# Reshaping a minibinder for a scabin-related ADP-ribosyltransferase

An exposed strand edge poses a double chemical problem: its backbone offers hydrogen bonds with strict geometry, while the side chains around it present an uneven surface to cover. At this site on a scabin-related ADP-ribosyltransferase from Pseudomonadota, that surface mixed aliphatic and aromatic groups with charged ones. All structures and binding outcomes described here came from computation, not measurement.

Target sequence: MLGRGNLYQFAPNAQSWVDVLGLCNTTFRGDTRGPNIIFKIGFKPKGSSGDLLLHAKDNNIPPSNFVSTSKSREVTEQFETQFGTSDGFVYAIKSRNGIDVNATLGSKSPYPHEAEIAIPNGVSSQDILGATPISKDGKLANYSIINLNRRR

Starting minibinder, 69 residues: MEELLRSFEEMIEIMFEEAGIPKSREEIRRMARKLLEALERAGIPNPEDYDFFIVLEDGDVYLVLRRKR

Computed backbone of the complex, before any changes:
Amino acid sequence: MLGRGNLYQFAPNAQSWVDVLGLCNTTFRGDTRGPNIIFKIGFKPKGSSGDLLLHAKDNNIPPSNFVSTSKSREVTEQFETQFGTSDGFVYAIKSRNGIDVNATLGSKSPYPHEAEIAIPNGVSSQDILGATPISKDGKLANYSIINLNRRR
Amino acid sequence: MEELLRSFEEMIEIMFEEAGIPKSREEIRRMARKLLEALERAGIPNPEDYDFFIVLEDGDVYLVLRRKR
């Protein structure tokens, strides 16, 4: 190892990591709203539909009770730059109640590359770990803002 | 302080996973304790008045506090 003393410096990124027992279920969601809002209110669903397939296809018709997150930080970064023409934030979330869309819908999953974890009834602010700023060009900051109000 | 330590640990772990830099649980705990000790030495009277930032540089972390507006 050239200058390296630890073999697991080659360990997989967060995308390869799945907690099937509920111990480490970290997912990501982008938003242009900052932590002064999101750390207080969390992410609210846009509607009340429980239809996962329609949510995965078009979560605005009808508006679902799910909030979309992704196991893939890279996918979340791509969504932020595609939907926003402005800077934003990538939020890290403990998705204790999340539904794995690909595992649930199988071959019917419309966008399997999104690695979506749909959170029923929204994301509580207590489940949000922190936020990392991202520019509209897709460049992540080398710092993260910590949600200090967790687990109260 | 235990809850703050755990918040530091969780975010440090995520930040190193994002950076593709593997760190052991013990290394992450040590980094989190180092940040907590530095915060305690700084003696900030009203921590609620600050936003807390963890910065990753050169495989290590440091804490920055900025007064809320």

In the starting model, binder Phe52, Ile54 and Leu56 paired their backbone with target Ile146, Ser144 and Asn142, respectively. The binder's first helix lay alongside, presenting Met11, Ile14 and Met15, while its Glu10 and Glu18 formed salt bridges with target Arg150 and Arg73. All substitutions below were in the binder, and target residues are labelled as such.

## Pro22 to Asn and Val55 to Ile

With Pro22 to Asn and Val55 to Ile, the binder was predicted to bind less tightly than the starting design. Val55 had rested against target Tyr143, while Pro22 sat in a loop without lasting target contact. The variant could not be placed reliably, so either extra strand bulk or a loosened loop might have been responsible.

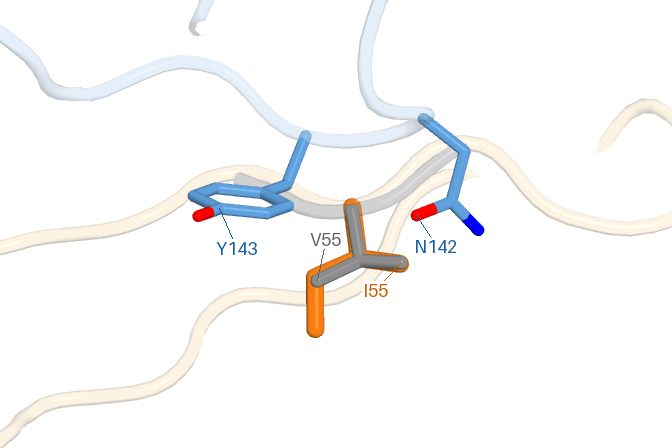
Val55 to Ile near target Asn142 and Tyr143, with the old side chain gray, the new one orange and target residues blue. In every panel, a dashed line is a polar contact in that particular model; the text follows the consensus of the predictions, so the two can differ.

## Glu27 to Asp and Val55 to Leu

Computed against the starting design, Glu27 to Asp with Val55 to Leu was negative for binding. Glu27, in the second helix, had made no consistent contact, and the variant's position was uncertain. Suspicion fell on leucine, which suits strands less well than valine, although its effect was not isolated.

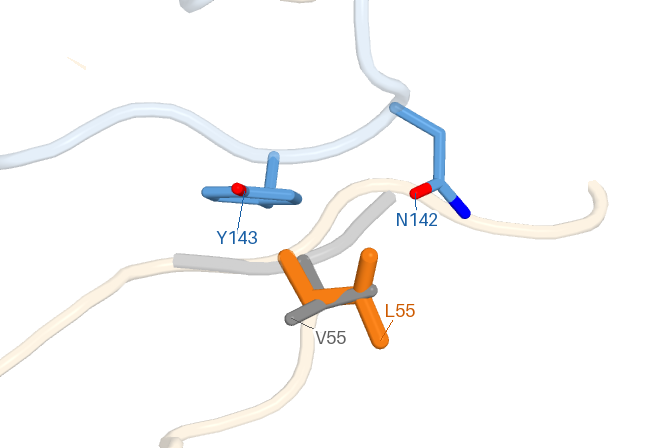
Val55 to Leu, overlaid on the earlier pose, beside target Asn142 and Tyr143.

## Gly20 to Tyr and Ile54 to Phe

The variant with Gly20 to Tyr and Ile54 to Phe was expected to bind more weakly than the starting design. Ile54 had leaned on target Ile146 from the middle of the paired strand. No dependable complex emerged; a ring might have crowded that junction, or the noncontacting loop might have needed glycine's flexibility.

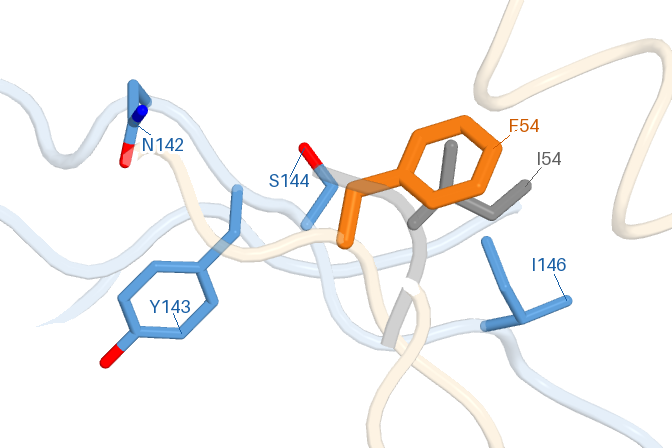
Ile54 to Phe, overlaid on the earlier pose, near target Tyr143, Ser144 and Ile146.

## Met11 to Tyr and Ile54 to Trp

Changing Met11 to Tyr and Ile54 to Trp seemed to hurt predicted binding. Both original residues had touched target Ile146, and Met11 also met target Leu129 and Gly130. Large, rigid rings converging on this patch plausibly overfilled it, though no trustworthy arrangement was available to confirm that.

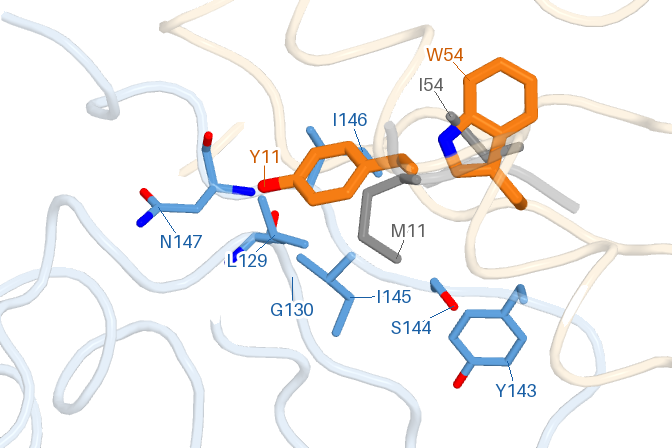
Met11 to Tyr and Ile54 to Trp, overlaid on the earlier pose, near target Leu129, Gly130 and Ile146.

## Pro22 to Leu and Glu57 to Leu

With Pro22 to Leu and Glu57 to Leu, the modelled binder appeared to bind less tightly. Glu57 had only grazed target Asn142, and the variant had no clear placement, so contacts explained little. Both variants lacking Pro22 had fared worse, hinting at a role in loop shape.

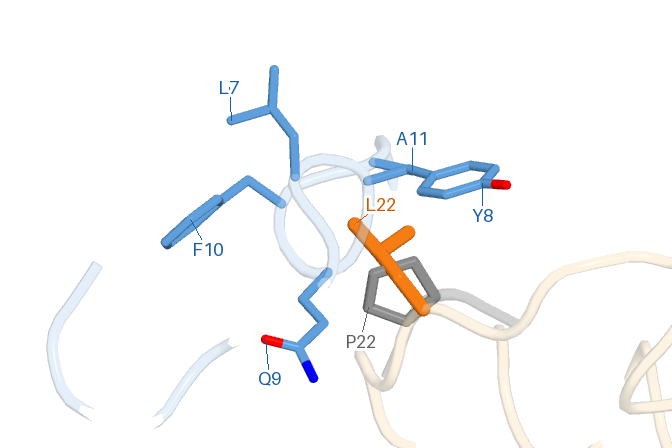
Pro22 to Leu, overlaid on the earlier pose, with target Tyr8, Gln9 and Phe10.

## Glu17 to Ala and Phe52 to Leu

Computed against the starting design, Glu17 to Ala with Phe52 to Leu was positive for binding. Leu52 retained the backbone pairing and the contact with target Leu148, and now also nestled against target Ile146, as did binder Phe8. Position 17 traded a glancing contact with target Trp17 for one with target Arg73, while binder Glu10 lost its salt bridge to target Arg150. Closer nonpolar packing may have outweighed that loss. Both substitutions were carried forward in the best design so far.

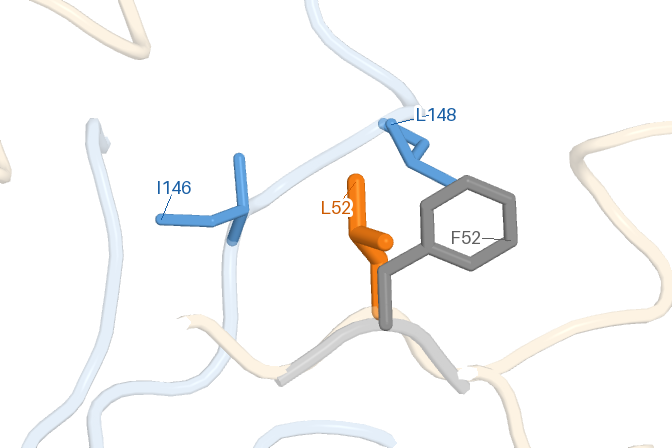
Phe52 to Leu beside target Ile146 and Leu148.

## Ile14 to Leu and Glu57 to Arg

The variant with Ile14 to Leu and Glu57 to Arg was expected to bind more weakly than the best design so far. In that design, Ile14 touched target Phe28 and made a backbone hydrogen bond to target Arg73, whereas Glu57 was peripheral. Altered branching at position 14 was therefore the likelier cause, but the new geometry was unresolved.

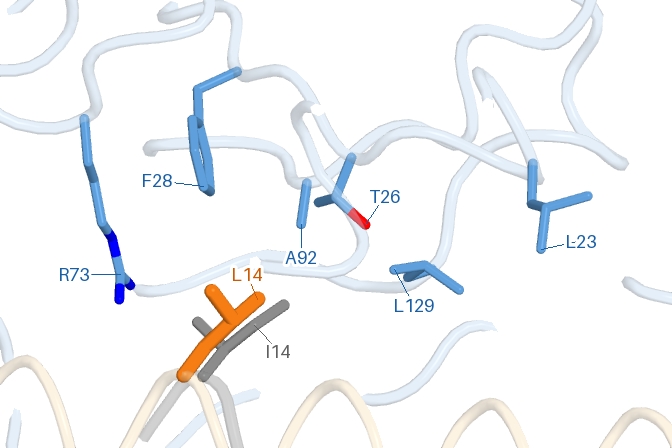
Ile14 to Leu among target Thr26, Phe28, Arg73 and Leu129.

## Glu3 to Gly and Val55 to Tyr

Changing Glu3 to Gly and Val55 to Tyr seemed to do little to predicted binding. Tyr55 lay against target Tyr143 as valine had, and Gly3 merely brushed target Arg152. Position 55 could apparently accommodate a ring, but neither substitution was kept.

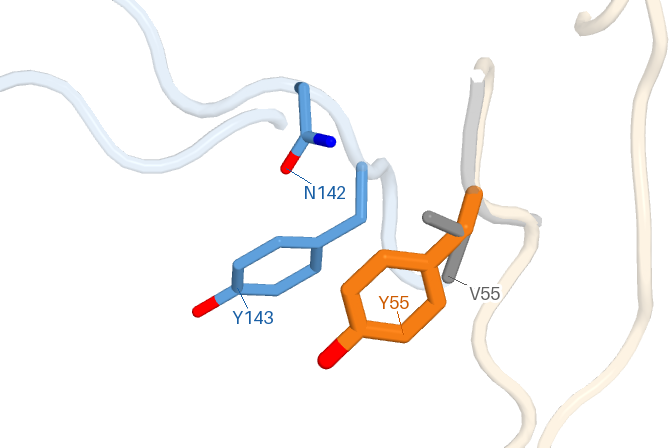
Val55 to Tyr beside target Asn142 and Tyr143.

## Ser7 to Trp and Phe53 to His

With Ser7 to Trp and Phe53 to His, the binder was predicted to bind about as tightly as before. Ser7's hydrogen bond to target Arg150 gave way to packing against target Ile128, Leu129 and Arg150. His53 preserved contact with target Tyr143 and Ile145, and binder Asp51 also reached the latter. The broader contact brought no net advantage, and the pair was set aside.

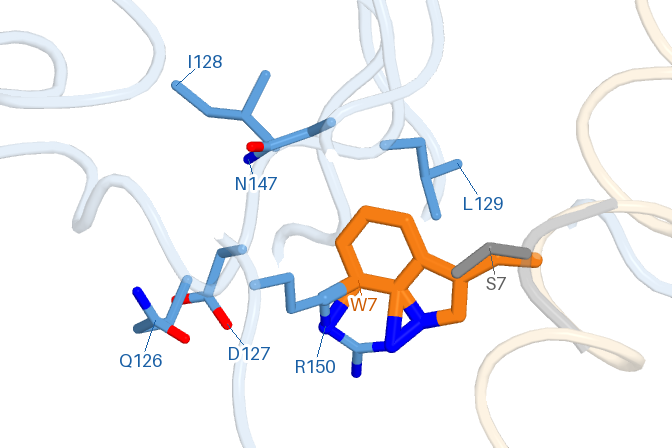
Ser7 to Trp near target Ile128, Leu129 and Arg150.

## Arg6 to Glu and Ile54 to Ser

Computed against the best design so far, Arg6 to Glu with Ile54 to Ser was strongly negative for binding. Arg6 had only skimmed target Leu21, but Ile54 had covered target Ile146. The variant found no convincing orientation, perhaps because small, polar serine removed the packing that supported the paired backbones.

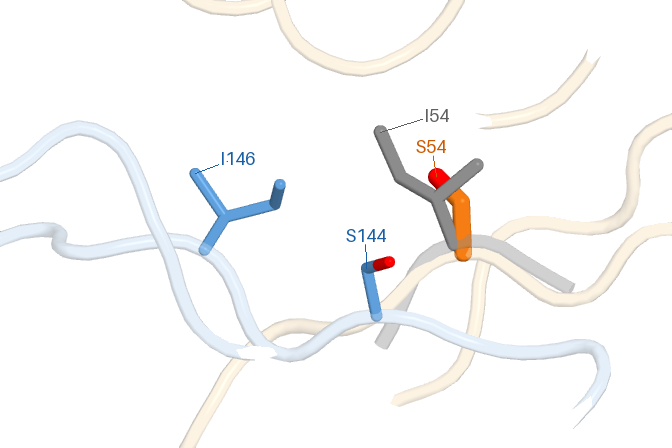
Ile54 to Ser, overlaid on the earlier pose, beside target Ser144 and Ile146.

## Glu3 to Gln and Val55 to Leu

The variant with Glu3 to Gln and Val55 to Leu was expected to bind more weakly. Leu55 contacted target Asn142 as well as Tyr143, and Gln3 lightly met the target's terminal arginines. These contacts did not explain the decline, although leucine at position 55 had now accompanied a loss with different partner substitutions.

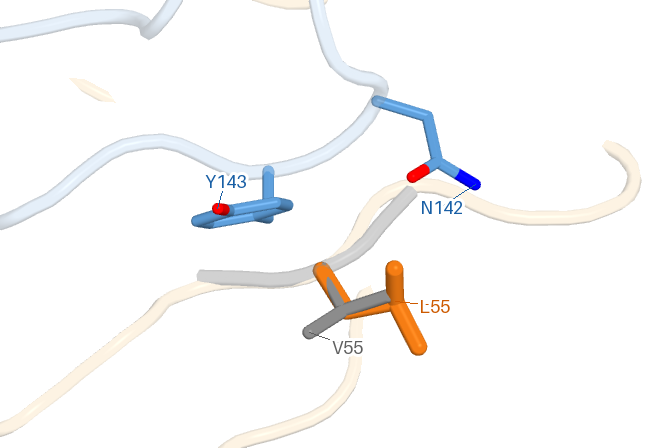
Val55 to Leu beside target Asn142 and Tyr143.

## Glu10 to Gln and Val55 to Gly

Changing Glu10 to Gln and Val55 to Gly seemed to hurt predicted binding badly. In the best design so far, Glu10 lay against target Leu23 and Leu129 and formed a salt bridge with target Lys94. Glutamine removed the charge, while glycine removed the side chain facing target Tyr143. Either might explain why no reliable complex formed in the model.

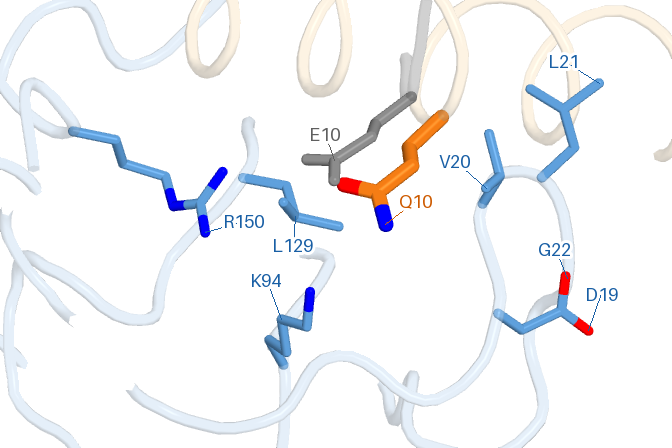
Glu10 to Gln near target Leu21, Lys94 and Leu129.

## Glu3 to Asp, Ile14 to Phe and Ala17 to Trp

With Glu3 to Asp, Ile14 to Phe and Ala17 to Trp, the modelled binder appeared to bind far less tightly. Glu3 had lacked regular contact, but Ile14 and Ala17 sat about a helical turn apart near target Arg73. Rings at both positions might have pushed the helix away, though its placement was too uncertain to tell.

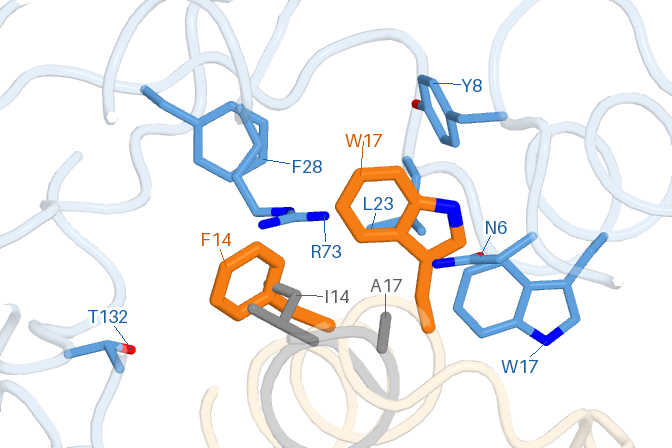
Ile14 to Phe and Ala17 to Trp near target Trp17, Phe28 and Arg73.

## Met11 to Phe, Met15 to Asp and Pro47 to Met

Computed against the best design so far, Met11 to Phe, Met15 to Asp and Pro47 to Met were together strongly negative for binding. Met15 had covered target Tyr143 and Ser144, while loop residue Pro47 scarcely reached target Leu148. With no credible complex to inspect, burial of a charge at position 15 and crowding at position 11 were both plausible explanations.

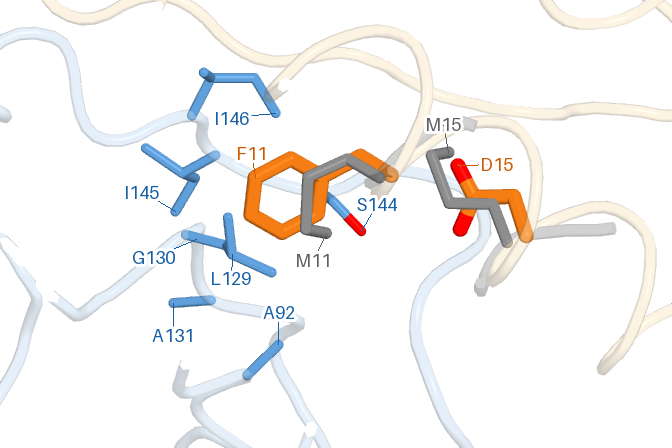
Met11 to Phe and Met15 to Asp, overlaid on the earlier pose, near target Leu129, Ser144 and Ile146.

## Glu10 to Phe and Val55 to Ala

The variant with Glu10 to Phe and Val55 to Ala was expected to bind much more weakly. Its orientation was undetermined. Like the earlier glutamine and glycine pair, it removed the partner of target Lys94 and shrank the group facing target Tyr143, so the two effects remained inseparable.

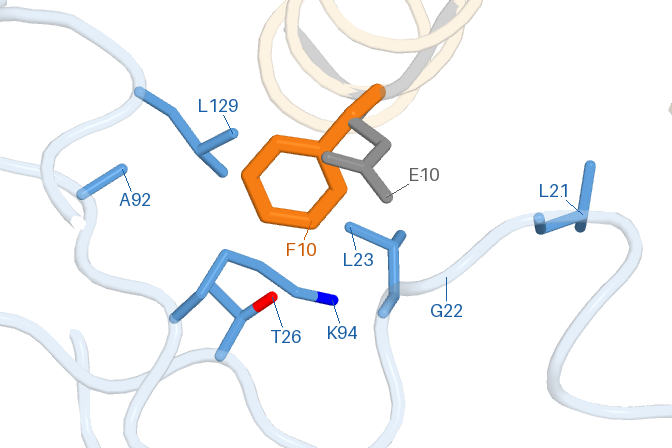
Glu10 to Phe, overlaid on the earlier pose, near target Leu23, Lys94 and Leu129.

## Ala17 to Val, Arg29 to Lys and Glu57 to Arg

Changing Ala17 to Val, Arg29 to Lys and Glu57 to Arg seemed to leave predicted binding about the same. Val17 made no persistent contact, while Lys29 and Arg57 just grazed target Leu21 and Asn142. Binder Glu18 lost its salt bridge to target Arg73, suggesting that this pairing was dispensable. None of the substitutions was retained.

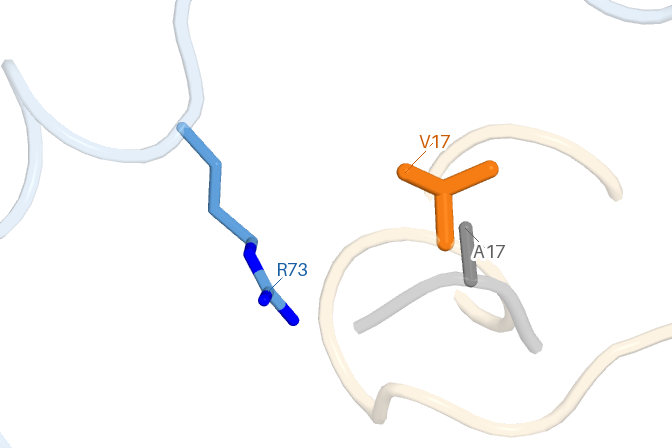
Ala17 to Val near target Arg73.

## Ser7 to Asp, Glu18 to Asn and Tyr62 to Arg

With Ser7 to Asp, Glu18 to Asn and Tyr62 to Arg, the binder was predicted to bind far more tightly. Asp7 replaced serine's hydrogen bond to target Arg150 with a salt bridge and also touched target Leu129. Asn18 stayed against target Leu140 and hydrogen-bonded to target Arg73, giving up a salt bridge but removing a negative charge near target Glu77. Arg62, on the second strand, remained clear of the interface.

Better charge matching along the helix was a reasonable explanation, although no single substitution could be credited. All three entered the best design so far.

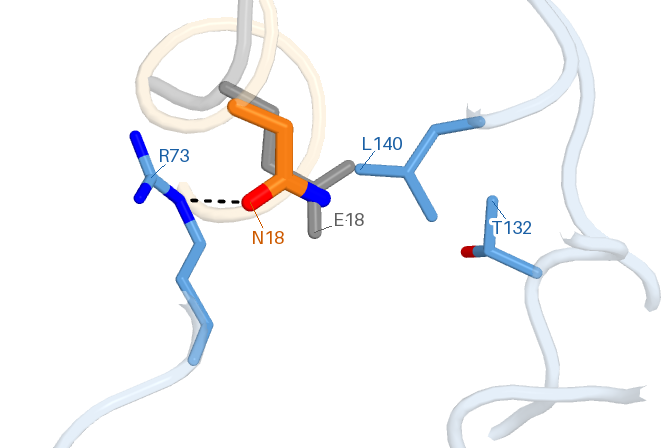
Glu18 to Asn near target Arg73, Thr132 and Leu140.

## Met1 to Asp and Ala17 to Ile

Computed against that new design, Met1 to Asp with Ala17 to Ile was positive for binding. Where alanine had only brushed target Arg73, Ile17 settled against target Trp17. Isoleucine perhaps supplied nonpolar reach that valine had lacked in the earlier design. Position 1 made no stable contact either way, though an indirect contribution remained possible. Both substitutions were kept.

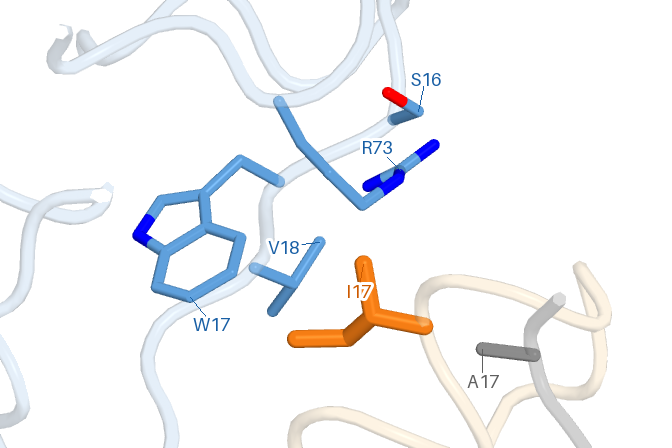
Ala17 to Ile near target Trp17, Val18 and Arg73.

## The final design

This last variant was the best overall, with predicted binding far better than at the start. It carried Met1 to Asp, Ser7 to Asp, Glu17 to Ile (by way of alanine), Glu18 to Asn, Phe52 to Leu and Tyr62 to Arg.

Final sequence: DEELLRDFEEMIEIMFINAGIPKSREEIRRMARKLLEALERAGIPNPEDYDLFIVLEDGDVRLVLRRKR

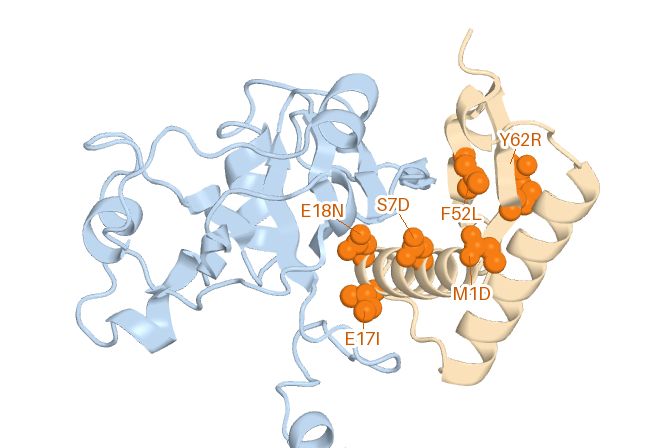
The final complex, with the target pale blue, the binder pale orange and side chains that differ from the start as orange spheres.

## What this target wants from a binder

The predictions favored a binder strand at positions 52 to 56 paired with target Asn142 to Ile146, supported by binder Phe8, Met11, Leu52 and Ile54 around target Ile146. Binder Met15, a ring at position 53 and Val55 covered target Tyr143. Tyrosine was tolerated at position 55, whereas variants with isoleucine, leucine, alanine or glycine there fared worse.

Along the helix, the predictions favored acids at positions 7 and 10 facing target Arg150 and Lys94, isoleucine at 17 reaching target Trp17, and a neutral hydrogen-bonding group at 18 near target Arg73. Binder Arg6, Glu13 and Arg25 added hydrogen bonds to the backbone around target Val20 and Leu21 in the final model.

Because substitutions always came in groups, these preferences remained inferences. Within that limit, the predictions argued against aromatic bulk at positions 11, 14 and 54, serine at 54, aspartate at 15, and removal of Pro22 or the charge at position 10.